# Fitting a minibinder to a peptidase C39-like domain

How can a small protein cover greasy side chains while accommodating the charged ones beside them? That was the problem posed by this site on a peptidase C39-like domain-containing protein from Chloroflexota. Every structure and binding change described here came from computer prediction, with nothing measured at the bench.

The target: MEPGLGTQFSHIRKLERLKIAVTYRMCGALEELYTFLTAGWPCIASVQTQELPYWNGVNVYHAVVVVGMDATQVYLNDPELPAGPVPVSLRDFDLAWLAQDETYAVISN

The starting 63-residue binder: MKTIDVSIDGIDALIAVPDLIEEADEPVTLIIRDTNGNVMLRRTANPDLSEVSGEYIPPDQRQ

The two are predicted to dock like this:
Amino acid sequence: MEPGLGTQFSHIRKLERLKIAVTYRMCGALEELYTFLTAGWPCIASVQTQELPYWNGVNVYHAVVVVGMDATQVYLNDPELPAGPVPVSLRDFDLAWLAQDETYAVISN
Amino acid sequence: MKTIDVSIDGIDALIAVPDLIEEADEPVTLIIRDTNGNVMLRRTANPDLSEVSGEYIPPDQRQ
Repeated sequence: MEPGLGTQFSHIRKLERLKIAVTYRMCGALEELYTFLTAGWPCIASVQTQELPYWNGVNVYHAVVVVGMDATQVYLNDPELPAGPVPVSLRDFDLAWLAQDETYAVISN
Repeated sequence: MKTIDVSIDGIDALIAVPDLIEEADEPVTLIIRDTNGNVMLRRTANPDLSEVSGEYIPPDQRQ
């Protein structure tokens, strides 16, 4: 089954044709995201919004940008919100991310 | 010259960019903006993607 708007999230790799560095992973781990964040690289995560409390039960495929993480929370830039970053517990983020097969992408130079 | 200007938070638009460049009959300038609207990445490409150049703008250098 396709993450996000179907298979379109995995198609982000087409940007590689433009010499854009794209790291694309499924079955990821929070430790992988943390490693990219400490190196200065935000991660685009595919999520199911039902598990994110600020979505108030609305359930759609969505992408958010992980911009920070600490021992208790993940910090997200969500395009649907007027401002960010928004904190989400590690548990809630992990469930939302798991629902989309723990899929993420990192775009760099 | 054609310009394609997209935001990082518009994943569907980002995915479509290579196909849009291939459909153009002229070189294209691509601008990708971060969620704050600042340019984070710029590319110039011909339609067959044989000549691609550009730059990535780190977060601390964006305006």

Each round changed the best binder so far, called the parent.

## 1. Leu14Tyr and Asp19Glu

We begin on the binder's helix, where Leu14 rested against target Leu15 and Asp19 formed salt bridges with target Lys14 and Arg17. Predicted binding was essentially unchanged, so the parent stayed. The larger tyrosine also reached target Ile107, while glutamate kept only the Lys14 bridge. These effects may have cancelled, or both been small.

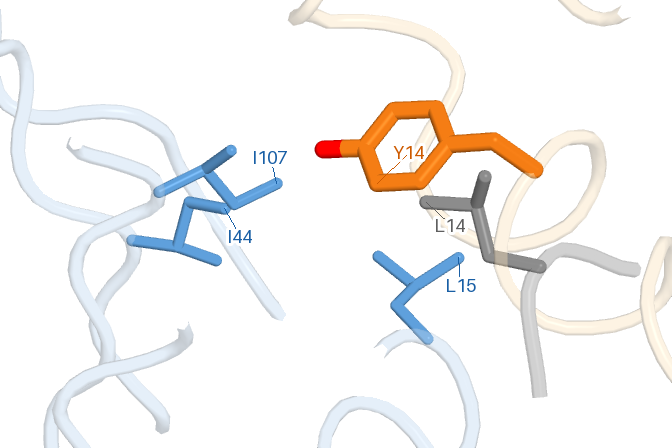
Leu14Tyr near target Leu15, Ile44 and Ile107, with the old side chain gray, the new one orange and target residues blue. Dashes in these pictures mark polar contacts in a single prediction; a bond that most other predictions lack is treated as absent in the text.

## 2. Leu30Val and Val52Asp

Both changes lay in binder strands: Leu30 grazed target Leu18 and Ile20, and Val52 contacted target Leu18 and Lys19. The pair was computed to be unfavorable and was dropped. Val30 only brushed Leu18, and Asp52 found no steady partner. A carboxylate was probably a poor replacement for nonpolar cover.

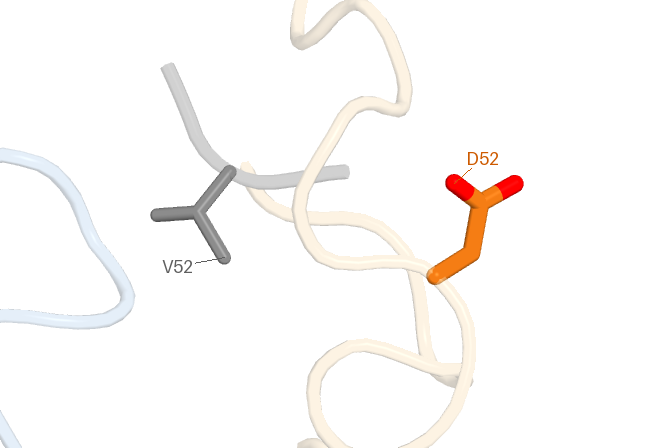
Val52Asp, with the old binder overlaid on the new pose and no target residue close enough to draw.

## 3. Asp9Glu and Ile11Val

Binder loop residue Asp9 hardly reached target Pro79, while helical Ile11 lay against target Ile44 and Ala63. Predicted binding improved, giving a new parent. The longer Glu9 extended to target Val65 and Asn77, and the smaller Val11 kept Ala63 but traded Ile44 for Phe9. Either adjustment could have improved the fit.

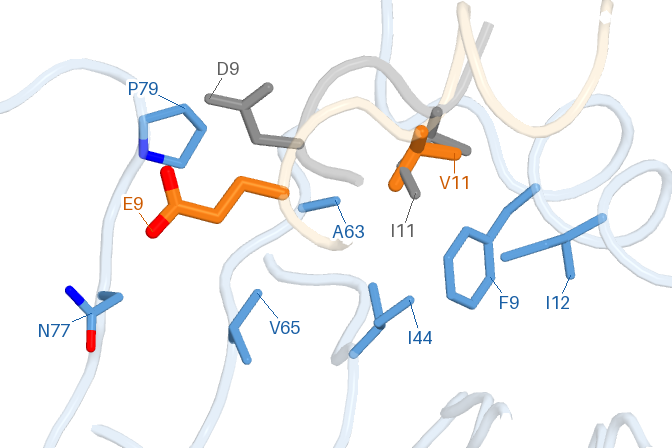
Ile11Val and Asp9Glu among target Phe9, Ile44, Ala63, Val65, Asn77 and Pro79.

## 4. Asp19Glu, Leu20Glu and Ala45Ile

Binder Asp19 bridged to target Lys14 and Arg17, its helix neighbor Leu20 had no steady target contact, and strand residue Ala45 skimmed target Leu18. A large predicted loss ruled this variant out. The complex could not be modelled confidently, leaving no contacts to interpret. Since Asp19Glu had been tolerated in round 1, suspicion fell on the other changes.

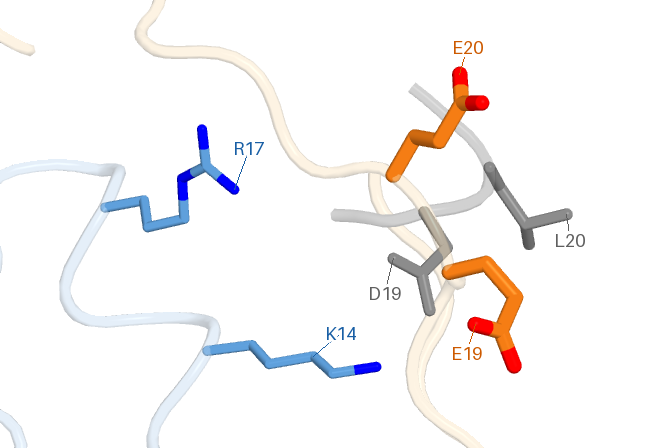
Asp19Glu and Leu20Glu, shown with target Lys14 and Arg17.

## 5. Ile8Leu, Leu41Ile and Ala45Tyr

Binder loop residue Ile8 touched target Pro42 and Ile44. Along one binder strand, Leu41 met target Ile20 and Ala45 only just reached target Leu18. Together the changes were predicted to stabilize the complex, and they were carried forward.

Leu8 exchanged Ile44 for Ile107, and Ile41 stayed on Ile20. Tyr45 covered Leu18 and hydrogen-bonded to its backbone. The ring plausibly filled space that alanine had left empty, though its contribution was not isolated.

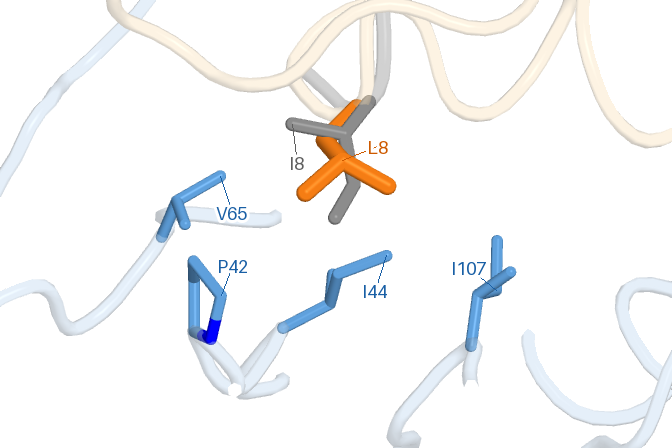
Ile8Leu beside target Pro42, Ile44, Val65 and Ile107.

## 6. Thr35Ser and Met40Val

Thr35, in a binder loop, nestled against target Val65, Val67 and Asn77, and strand residue Met40 touched target Trp41. Predicted binding was sharply reduced, and the parent stood. Ser35 hydrogen-bonded to Asn77 but left both valines, while Val40 still met Trp41. Threonine's methyl group may have been worth more than the new bond.

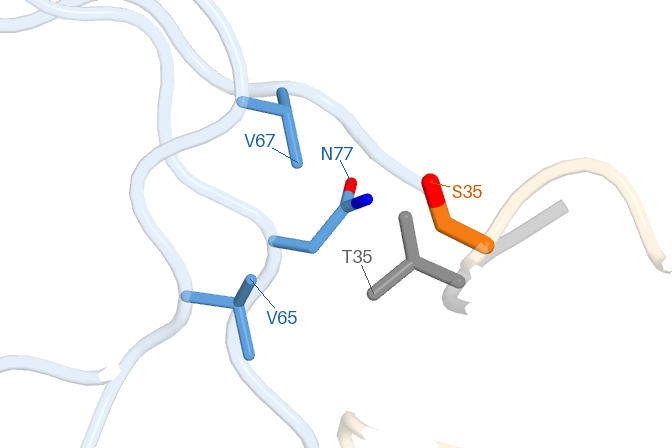
Thr35Ser with target Val65, Val67 and Asn77.

## 7. Glu9Arg and Arg62Ile

In the binder's loops, Glu9 lay against target Asn77 and Pro79, and Arg62 grazed target Gly40. Predicted binding held about level, and neither change was kept. Arg9 retained those partners and added hydrogen bonds to Asn77 and the backbone of target Asp78, Pro79 and Leu81. Ile62 made no lasting contact. Exposed hydrogen bonds compete with water, which may explain why they brought no net benefit.

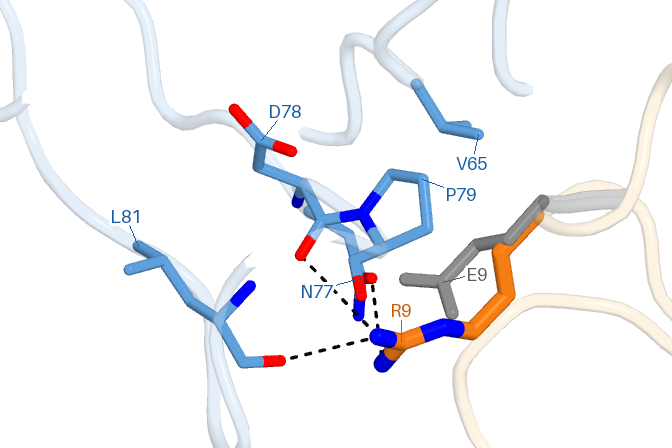
Glu9Arg near target Asn77, Asp78, Pro79 and Leu81.

## 8. Tyr45Phe and Tyr56Asp

Next came the binder's strand tyrosines: Tyr45 covered target Leu18 and bonded to its backbone, while Tyr56 touched target Asn109. The result was a predicted gain, and this became the parent. Phe45 remained on Leu18 without the hydrogen bond, suggesting that the hydroxyl was dispensable. Asp56 still met Asn109, and the contacts did not reveal which change helped.

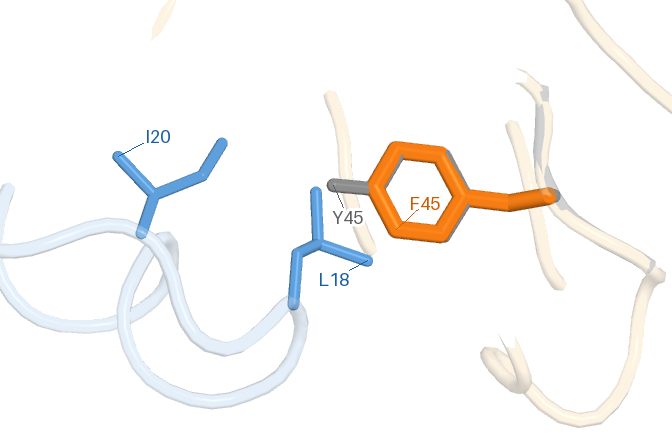
Tyr45Phe beside target Leu18 and Ile20.

## 9. Leu49Trp and Ile57Leu

Binder loop residue Leu49 leaned on target Arg17 and Leu18, whereas strand residue Ile57 scarcely met target Asn109. The changes were predicted to destabilize the complex severely and were discarded. Neither new side chain held a target contact, and binder Leu14 lost target Leu15. Tryptophan may have been too bulky for the leucine's place.

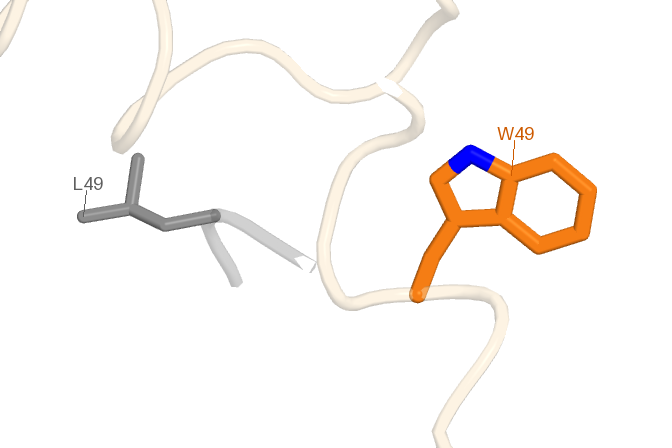
Leu49Trp, with the old binder superimposed on the new pose and no target residue near enough to show.

## 10. Ile21Met and Arg43Val

Ile21, on the binder's helix, touched target Leu18, and strand residue Arg43 hydrogen-bonded to the backbone of target Lys19. Predicted binding fell steeply, leaving the parent in place. Met21 kept Leu18, and Val43 met target Ile20. Valine's side chain cannot donate a hydrogen bond, so losing that anchor was a plausible cause.

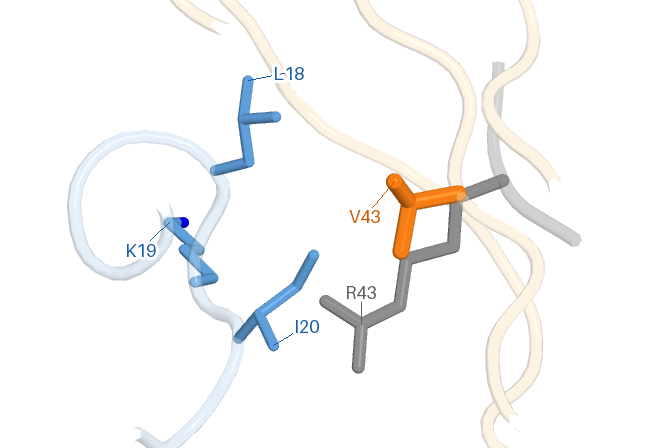
Arg43Val with target Leu18, Lys19 and Ile20.

## 11. Ile41Phe and Phe45Ile

This round swapped the side chains of binder Ile41, which sat on target Ile20, and Phe45, which sat on target Leu18. The swap was computed to be highly unfavorable and was rejected. Both positions kept their partners, and Phe41 added target Asn109. The contacts offered no explanation, although shape may have mattered.

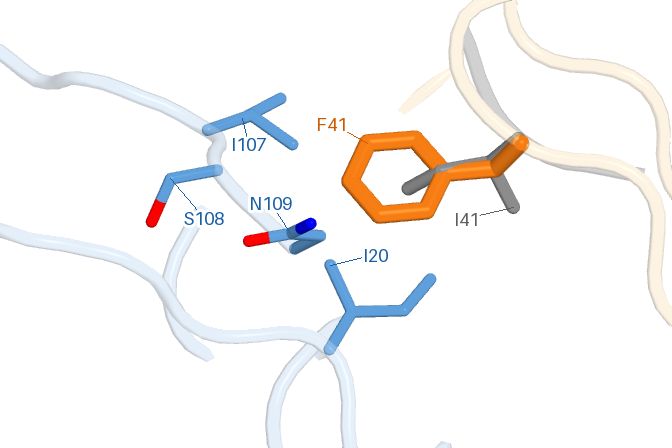
Ile41Phe near target Ile20, Ile107, Ser108 and Asn109.

## 12. Glu22Pro and Phe45Met

Binder Glu22 formed a salt bridge from the helix to target Arg17, and Phe45 covered target Leu18. The predicted loss was large, so the parent remained. Met45 still touched Leu18, but Pro22 made no steady contact, and binder Leu14 and Val17 both left target Leu15. Proline lacks the amide hydrogen used in helical bonding and may have distorted the helix.

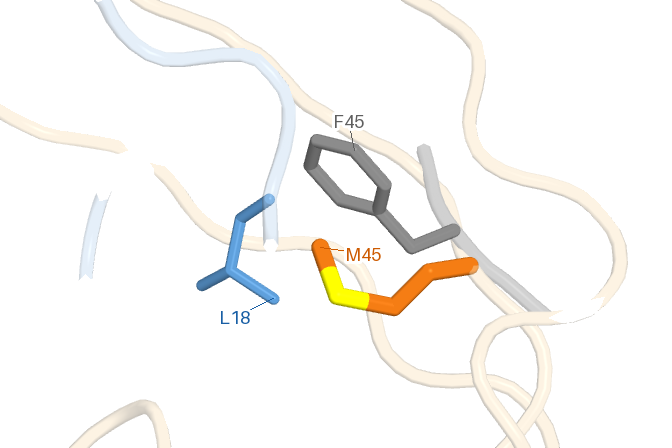
Phe45Met against target Leu18.

## 13. Leu8Met and Glu22Met

Binder Leu8 contacted target Pro42 and Ile107, while Glu22 paired with target Arg17. There was little difference in predicted binding, and the parent was retained. Met8 touched Pro42 and Ile44. Met22 lay against Arg17, which lost its bridges to both binder positions 19 and 22. Those bridges thus seemed replaceable, pointing to proline or Met45 as the trouble in round 12.

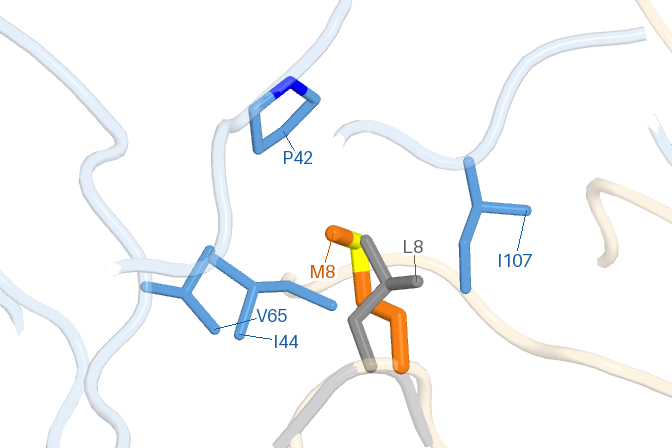
Leu8Met among target Pro42, Ile44, Val65 and Ile107.

## 14. Ile15Ala and Arg43Gly

From the binder's helix, Ile15 touched target His11 and Ile12; from its sheet, Arg43 bonded to the target's Lys19 backbone. Predicted binding was reduced, and the variant was set aside. Ala15 kept only His11, and Gly43 lost contact. Both truncations removed interactions, and glycine may also have loosened the strand.

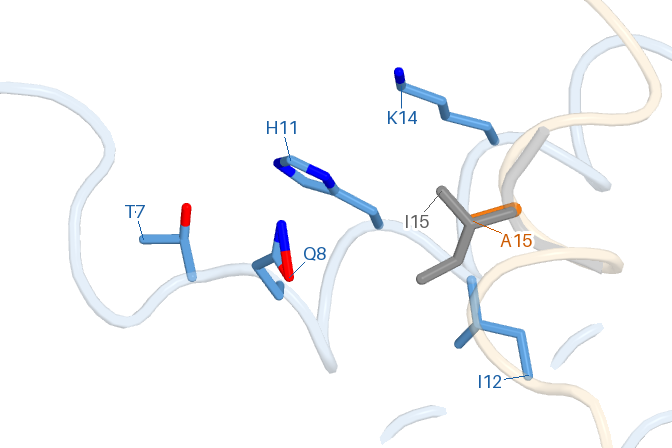
Ile15Ala near target His11, Ile12 and Lys14.

## 15. Leu30His and Ile41Arg

In the binder's strands, Leu30 lightly touched target Leu18 and Ile20, and Ile41 rested on Ile20. This pair was predicted to be strongly destabilizing and went no further. His30 brushed target Leu15, Leu18 and Ile20, while Arg41 stayed on Ile20. Placing polar groups against these hydrocarbons probably cost hydration without supplying bonding partners.

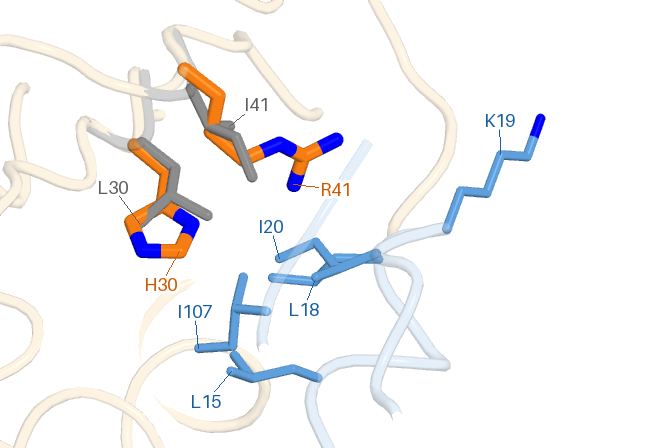
Ile41Arg and Leu30His with target Leu15, Leu18, Lys19, Ile20 and Ile107.

## 16. Glu9Ser and Met40Asn

Binder Glu9 reached from its loop to target Asn77 and Pro79, and Met40 from its strand to target Trp41 and Ile107. A steep predicted loss followed, and the parent stayed. Ser9 retained only Pro79, while Asn40 had no steady partner. Both were shorter, and asparagine was probably ill suited to that nonpolar surface.

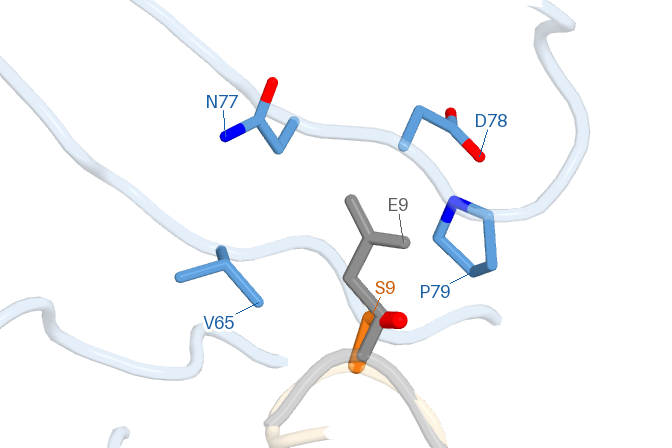
Glu9Ser beside target Val65, Asn77, Asp78 and Pro79.

## What the target wants

The best binder came from round 8, with a confidently modelled interface and far better predicted binding than the start. It carried Ile8Leu, Asp9Glu, Ile11Val, Leu41Ile, Ala45Phe and Tyr56Asp.

Its sequence: MKTIDVSLEGVDALIAVPDLIEEADEPVTLIIRDTNGNVMIRRTFNPDLSEVSGEDIPPDQRQ

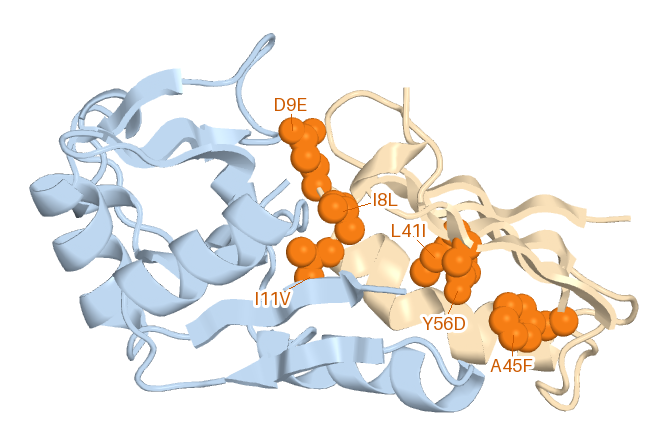
The final complex, with the target pale blue, the binder pale orange and side chains differing from the start as orange spheres.

Because changes came in groups, individual preferences remain inferences. The predictions favored nonpolar cover of target Ile12, Leu15, Leu18 and Ile20, supplied by binder Leu14, Ile15, Pro18, Ile21, Ile41 and Leu49, with an aromatic ring at 45. Binder Leu8, Val11 and Met40 extended that cover across target Phe9, Trp41, Pro42, Ala63 and Ile107.

Around this patch, they favored a long side chain at binder position 9, of either charge, threonine at 35, and Arg43 bonding to the target backbone. Acidic binder residues 19 and 22 complemented target Lys14 and Arg17, although the Arg17 bridges appeared negotiable.

The predictions argued against polar side chains at binder positions 30, 40, 41 and 52, truncation at 15 or 43, tryptophan at 49 and proline at 22. Overall, they favored preserving well-fitted nonpolar contacts over simply adding hydrogen bonds.